# Substitutions in an antibody Fv modelled against isoaspartyl peptidase

Target, isoaspartyl peptidase from Eubacteriales (possibly a single domain): MEHKNYIARKRARFDSVSGPVNIPYGTPLQVEGDFLCLDGKPLCYPESQTSLDFFSQNDDGNGLQRGKLVGAILSKLEKRDKNHQNRWNKVWADPLCQRYRRAEHEEHWIWNPDFFSAPVLDLRRIAALVEV

Starting Fv, with each chain numbered sequentially: VH: QVQLVQSGAEVKKPGASVKVSCKASGYTFTDHDMHWVRQAPGQGLEWMGRIDPKNGVTKYAPRLQDRVTMTRDTSTSTVYMELSSLRSEDTAVYYCARLSLYLPVYWGQGTTVTVSS VL: DVVMTQSPLSLPVTLGQPASISCKSSQSLVTSYGYTLLNWFQQRPGQSPRRLIYEASNLDSGVPDRFSGSGSGTDFTLKISRVEAEDVGVYYCMQSFYSPNTFGQGTRLEIK

In silico complex, binder last:
Amino acid sequence: MEHKNYIARKRARFDSVSGPVNIPYGTPLQVEGDFLCLDGKPLCYPESQTSLDFFSQNDDGNGLQRGKLVGAILSKLEKRDKNHQNRWNKVWADPLCQRYRRAEHEEHWIWNPDFFSAPVLDLRRIAALVEV
Amino acid sequence: QVQLVQSGAEVKKPGASVKVSCKASGYTFTDHDMHWVRQAPGQGLEWMGRIDPKNGVTKYAPRLQDRVTMTRDTSTSTVYMELSSLRSEDTAVYYCARLSLYLPVYWGQGTTVTVSS
Amino acid sequence: DVVMTQSPLSLPVTLGQPASISCKSSQSLVTSYGYTLLNWFQQRPGQSPRRLIYEASNLDSGVPDRFSGSGSGTDFTLKISRVEAEDVGVYYCMQSFYSPNTFGQGTRLEIK
């Protein structure tokens, strides 16, 4: 049986029986039965538009480790301190990080790295770059 | 208040197709999946499939996937279920339902489809 | 497909007495966190189904507290502490964890 793992590529919020659930960048999720789950809590169907909007499938079987690394990298990049712009400048300048740049609207470029597709080795190097 | 209003009863011959509609109101149509469930006379409930109204993606019961098509029209907040190559065993009441793990559920009133020669 | 097996299929009950309906699934319906994707529905004569219980034991809005659900894994029970006349109908368990979603055969509750 194929185990499909997902990673949150945007911050998301879902309602649940135990109250609202916030899902930070890089949070790992797993498929159980028909559902995409956060630590065994069903959120949505993997094929739903909600899933497509907020989550990416992890194809290499290292989803939990990759999710933790991606979450740490993105949390570091989004941190609002005196080094915020410097961390982004490092990412924008680094050839490894450039492999994961997403194409955006031609008139407006929103840099949104696709680190969720990166192998664990690349993620470790990116994490070191931003001092994770 | 949430309402699911289905189209009227249908009488069909074997081999024909039927298309049942389900108009939703009282909520944001694209926020909730719609399911179809049928019930043959004197029998239990059978899940037929679901549709995500936001993108039109469907999941069908394997027994029916060759013959069932579910679509939606977001401009009218309506889902459709079409069943082709009808047989007498397709005689049933067909329900649309907004099912959920933990949010309130709502059912349409049911649409009787009779398949007879 | 997950097979849902209910017992009894016919349940005559005296008004005011308790009733109990069993449902067994061919596979576990529990996620790794412990969420149980088992529902109970009531269908009164001539009406659409109505959900009574979600996630095995949670009462749906507007459902009287004489109804309760219990169980985990593969064995589930719906109980009515004191049967009333309006409880006449067919009761279905349904699993929503796997595609296709599947229902039990139904249990017909009647007043004797």

All structures and binding effects described here were computed, and none was measured.

## VH Asn55 to Asp

Changing VH Asn55 to Asp was predicted to be deleterious, and the starting design remained the running best. In CDR-H2, Asn55 had lain against target Gln49 and hydrogen-bonded to it. The mutant could not be placed reliably, but aspartate lacks the amide donor that this bond may require.

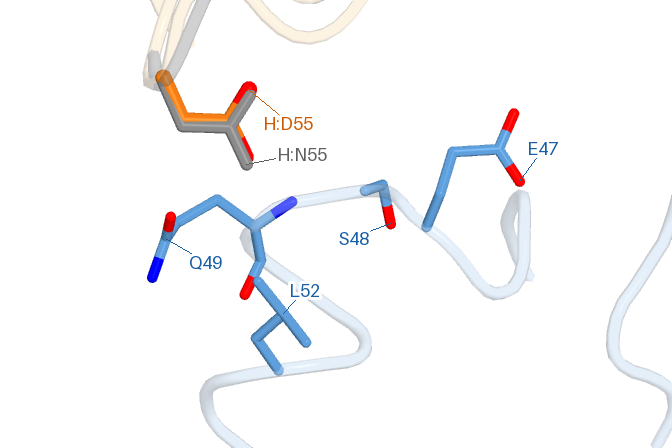
VH Asn55 (gray) to Asp (orange), overlaid on the earlier pose, with target Glu47, Ser48, Gln49 and Leu52 (blue). These views use one predicted model apiece and draw its polar contacts as dashes; the description keeps to bonds found in a majority of the models.

## VH Arg50 to Trp and VL Phe97 to Ile

The mutant combining VH Arg50 to Trp with VL Phe97 to Ile came out far behind in the prediction. Arg50 (CDR-H2) had formed salt bridges with target Asp34 and Glu47, which tryptophan cannot make, while Phe97 (CDR-L3) had covered target Glu32 and Gly33. No dependable structure emerged, and either substitution could have been responsible.

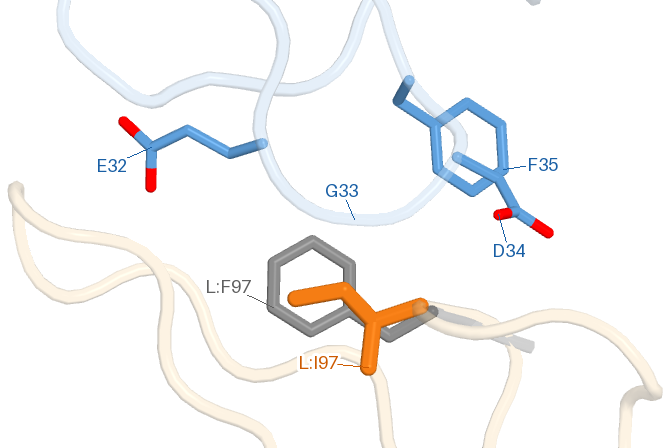
VL Phe97 to Ile, with target Glu32, Gly33, Asp34 and Phe35.

## VH Asn55 to Lys and VH Leu101 to Ser

With VH Asn55 to Lys and VH Leu101 to Ser, the Fv was less likely to bind, by the model. Its placement was uncertain. Lysine may have disturbed the bond to target Gln49, and a small polar serine in CDR-H3 would poorly replace leucine against target Phe35 and Pro42.

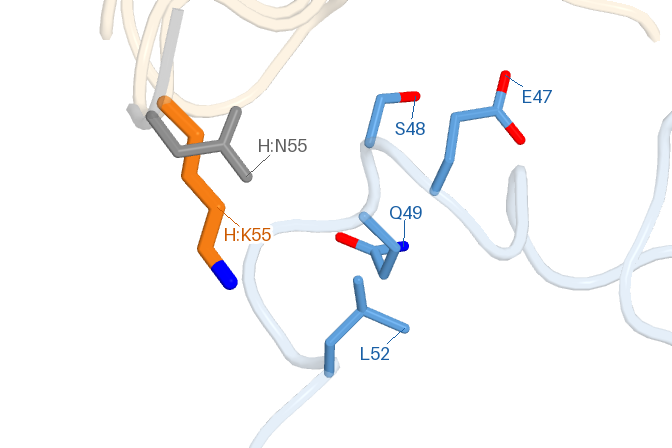
VH Asn55 to Lys, with target Glu47, Ser48, Gln49 and Leu52.

## VH Asn55 to Asp and VL Tyr35 to Phe

Pairing VH Asn55 to Asp with VL Tyr35 to Phe was predicted to be deleterious. Tyr35 (CDR-L1) had rested against target Lys41 and Pro42, but the mutant's contacts could not be assigned. Since Asp55 was unfavorable alone, the effect of removing the tyrosine hydroxyl remained unknown.

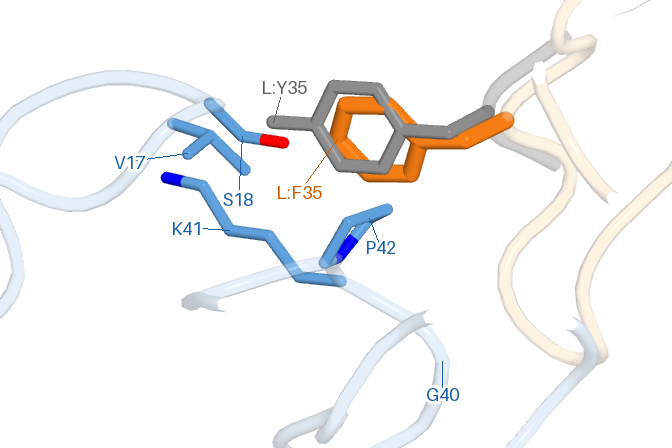
VL Tyr35 to Phe, with target Val17, Ser18, Gly40, Lys41 and Pro42.

## VL Phe97 to Tyr

VL Phe97 to Tyr was predicted to be neutral and was not carried forward. Tyrosine preserved the contacts with target Glu32 and Gly33 and the main-chain hydrogen bond with target Asp34, suggesting that either six-membered ring suited this site. Elsewhere, VL Tyr54 lost contact with target Val17.

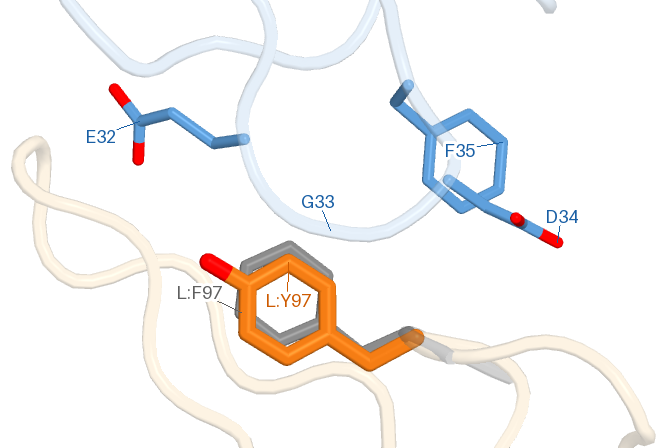
VL Phe97 to Tyr, with target Glu32, Gly33, Asp34 and Phe35.

## VH Asp33 to Tyr and VL Tyr98 to Arg

Together, VH Asp33 to Tyr and VL Tyr98 to Arg came out ahead in the prediction, giving a new running best. In CDR-H1, Tyr33 kept the contact with target Tyr45 and also reached target Ser48. In CDR-L3, Arg98 still met target Gly33, and neighboring Ser99 gained a hydrogen bond to target Asp34. Both substitutions made the Fv more positive near an acidic surface, which may have helped, but neither was tested alone.

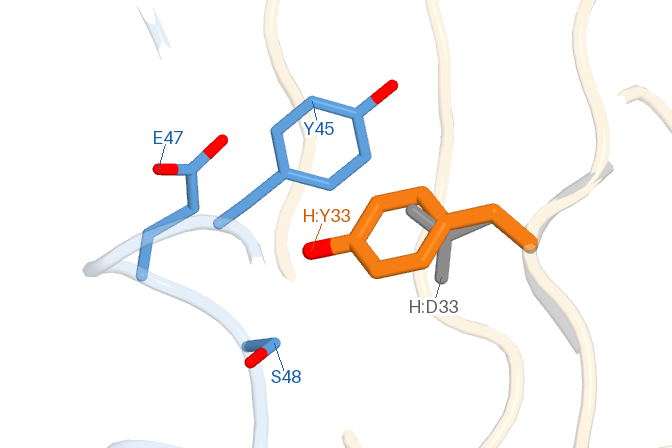
VH Asp33 to Tyr, with target Tyr45, Glu47 and Ser48.

## VL Ser32 to Asp and VL Phe97 to Ser

VL Ser32 to Asp with VL Phe97 to Ser was less likely to bind than the running best, by the model. In CDR-L1, Asp32 kept the backbone bond to target Glu32 but replaced serine's side-chain bond with a close approach of like charges. Ser97 retained only its main-chain bond to target Asp34, and VH Tyr102 shifted away from target Val17. Repulsion and loss of the ring could both have contributed.

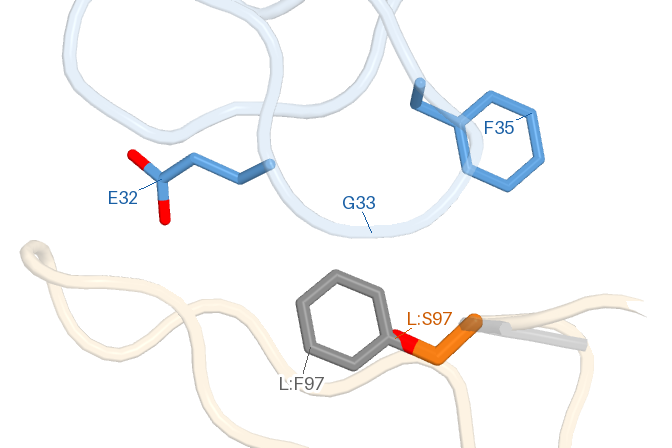
VL Phe97 to Ser, with target Glu32, Gly33 and Phe35.

## VL Ser99 to Arg

VL Ser99 to Arg was predicted to be beneficial and joined the running best. Arginine kept the backbone hydrogen bond to target Asp34 but lost serine's side-chain bond, while VH Lys59 gained contact with target Glu47. These contacts did not clearly explain the gain, although added positive charge may have suited the acidic surroundings.

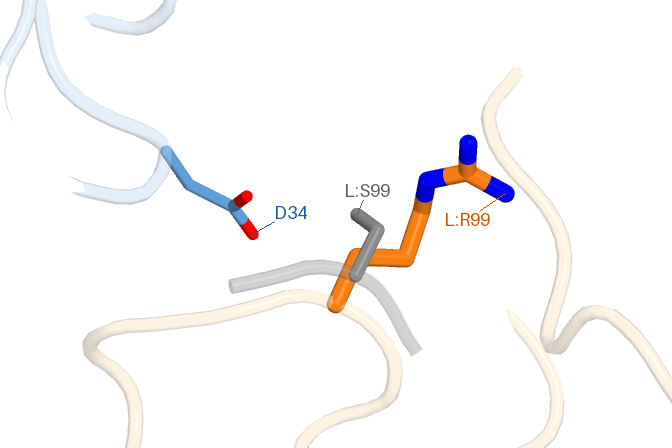
VL Ser99 to Arg, with target Asp34.

## VL Phe97 to His

The VL Phe97 to His mutant came out behind in the prediction. Histidine maintained the interactions with target Glu32 and Asp34 but no longer reached target Gly33, and VL Arg99 lost its backbone bond to target Asp34. The smaller, more polar ring probably supported this loop less well.

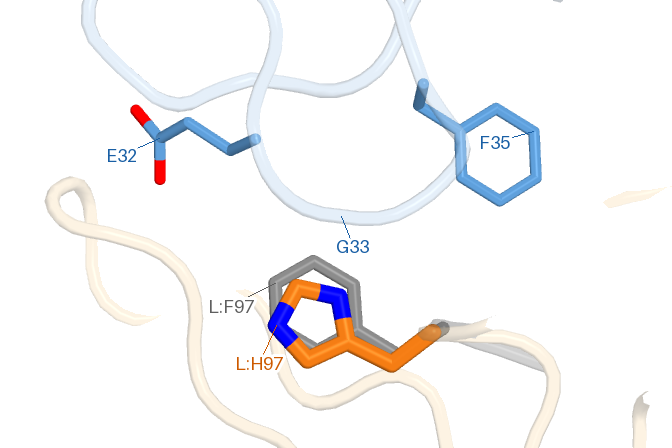
VL Phe97 to His, with target Glu32, Gly33 and Phe35.

## VL Thr31 to Tyr

VL Thr31 to Tyr made the Fv far less likely to bind, by the model. This CDR-L1 threonine had hydrogen-bonded to the backbone of target Gly40 and nestled against that residue and Pro42. Tyrosine may have been too bulky, though no reliable pose was available to confirm this.

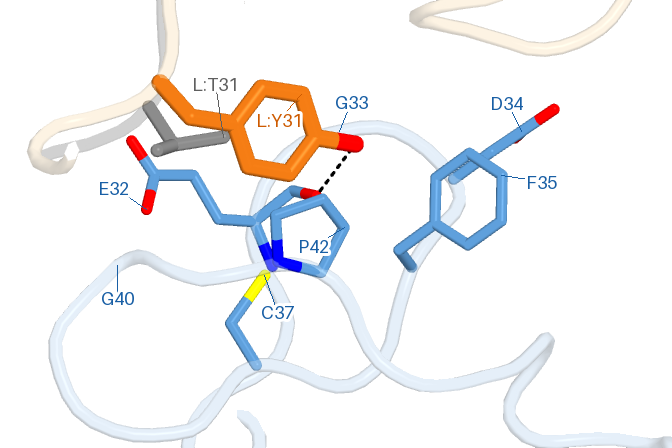
VL Thr31 to Tyr, with target residues including Phe35, Gly40 and Pro42.

## VH Ser100 to Asp and VL Tyr35 to Leu

Combining VH Ser100 to Asp with VL Tyr35 to Leu was predicted to be beneficial, and both entered the running best. VH position 100 (CDR-H3) made no persistent target contact before or after. Leu35 only grazed target Ser18, Lys41 and Pro42, whereas tyrosine had lain against Gly40, Lys41 and Pro42. Elsewhere, VH Val57, Thr71 and Leu101 gained contacts with target Arg102, His105 and Val17, respectively, and VH Tyr102 left target Ser16. The Fv may have settled differently, but neither substitution could be credited individually.

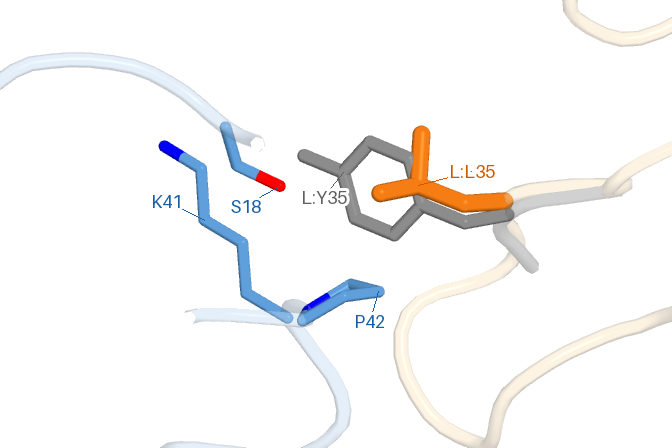
VL Tyr35 to Leu, with the earlier binder overlaid on the new pose beside target Ser18, Lys41 and Pro42.

## VH Val57 to Glu and VL Phe97 to Thr

In the prediction, VH Val57 to Glu with VL Phe97 to Thr fell far behind the running best. Val57 (CDR-H2) had touched target Glu47 and Arg102. The mutant's pose was unresolved, but glutamate may have been repelled by target Glu47, and threonine lacked the ring that had covered target Glu32 and Gly33.

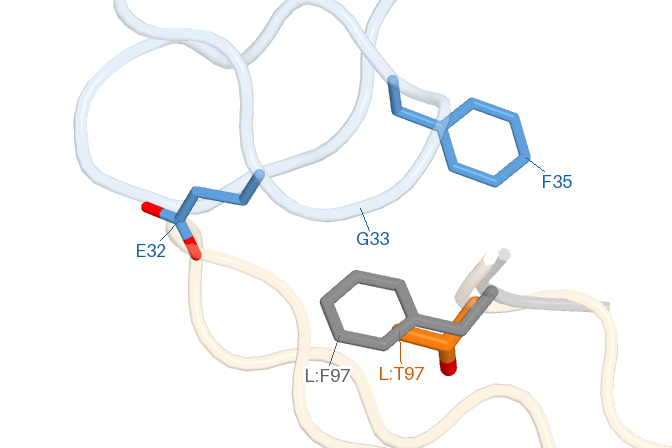
VL Phe97 to Thr, overlaid on the earlier pose, with target Glu32, Gly33 and Phe35.

## VH Tyr33 to Ala and VH Arg50 to His

VH Tyr33 to Ala plus VH Arg50 to His was predicted to be deleterious. Alanine gave up the contacts with target Tyr45 and Ser48. Histidine still met target Tyr45 but lost the salt bridges to Asp34 and Glu47. A new bridge from VL Arg99 to target Asp34 apparently did not offset the combined losses.

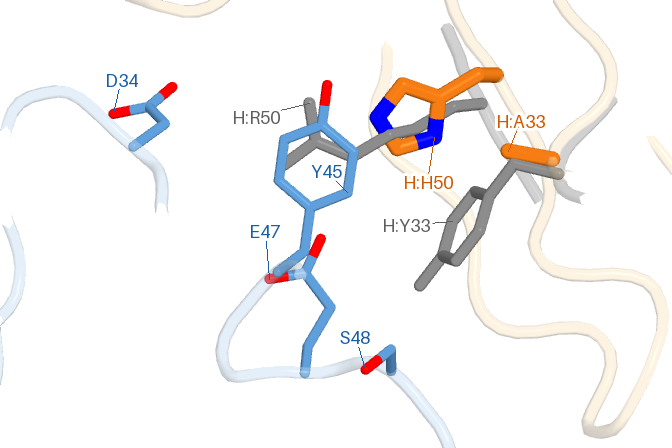
VH Tyr33 to Ala and VH Arg50 to His, with target Asp34, Tyr45, Glu47 and Ser48.

## VH Tyr102 to Met

By the model, the VH Tyr102 to Met mutant was much less likely to bind. In CDR-H3, methionine kept contact with target Val17 but not Ser18. VH Leu101 gained contact with target Pro42, while VH Val57 and Thr71 parted from target Arg102 and His105. The rigid ring may therefore have helped to orient the whole domain.

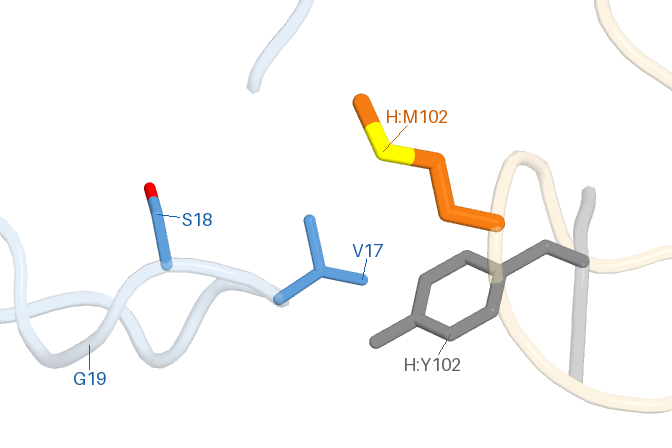
VH Tyr102 to Met, with target Val17, Ser18 and Gly19.

## VH Gly56 to Leu and VL Leu37 to Asp

Introducing VH Gly56 to Leu and VL Leu37 to Asp was predicted to be strongly deleterious. Gly56 (CDR-H2) had made no lasting target contact, whereas Leu37 (CDR-L1) had adjoined target Phe35. Without a trustworthy structure, both loop strain and a charge buried against that ring remained plausible causes.

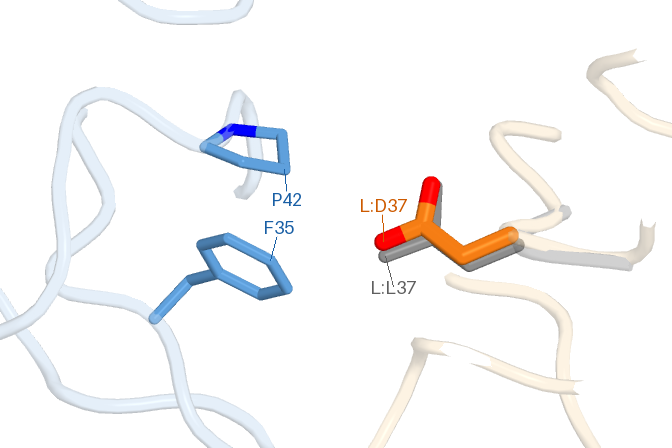
VL Leu37 to Asp, overlaid on the earlier pose, with target Phe35 and Pro42.

## Final design and predicted preferences

The overall best carried VH Asp33 to Tyr, VH Ser100 to Asp, VL Tyr35 to Leu, VL Tyr98 to Arg and VL Ser99 to Arg. It came out far ahead of the starting design in the prediction, with a confidently modelled interface.

Final Fv: VH: QVQLVQSGAEVKKPGASVKVSCKASGYTFTDHYMHWVRQAPGQGLEWMGRIDPKNGVTKYAPRLQDRVTMTRDTSTSTVYMELSSLRSEDTAVYYCARLDLYLPVYWGQGTTVTVSS VL: DVVMTQSPLSLPVTLGQPASISCKSSQSLVTSYGLTLLNWFQQRPGQSPRRLIYEASNLDSGVPDRFSGSGSGTDFTLKISRVEAEDVGVYYCMQSFRRPNTFGQGTRLEIK

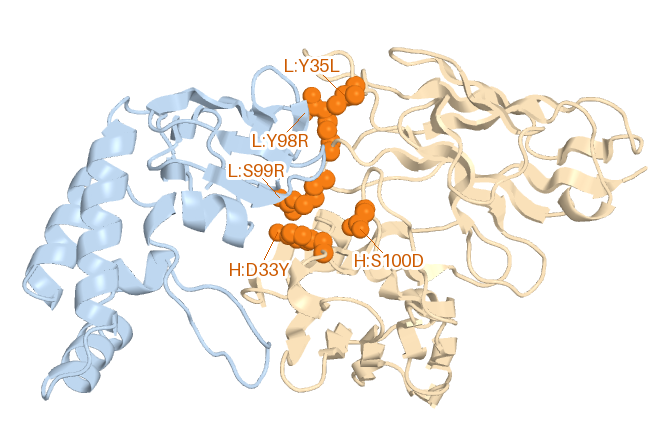
The final complex, with the target pale blue, the Fv pale orange and substituted side chains as orange spheres.

The predictions favored positive charge facing the target's acidic residues: VH Arg50 bridged Asp34 and Glu47, and VL Arg99 reached Glu2 in the final model. Single substitutions supported an amide at VH 55 for target Gln49, a compact threonine at VL 31 for target Gly40, tyrosine at VH 102 for target Val17 and Ser18, and phenylalanine or tyrosine at VL 97 over target Glu32 and Gly33. Paired substitutions gave weaker support to VH Tyr33, to VL Arg98 and to leucines at VH 101 and VL 37 around target Phe35. The predictions argued against bulk at VL 31, against losing the six-membered rings at VL 97 and VH 102, and against an acidic side chain at VH 55 or, less certainly, at VH 57, VL 32 and VL 37.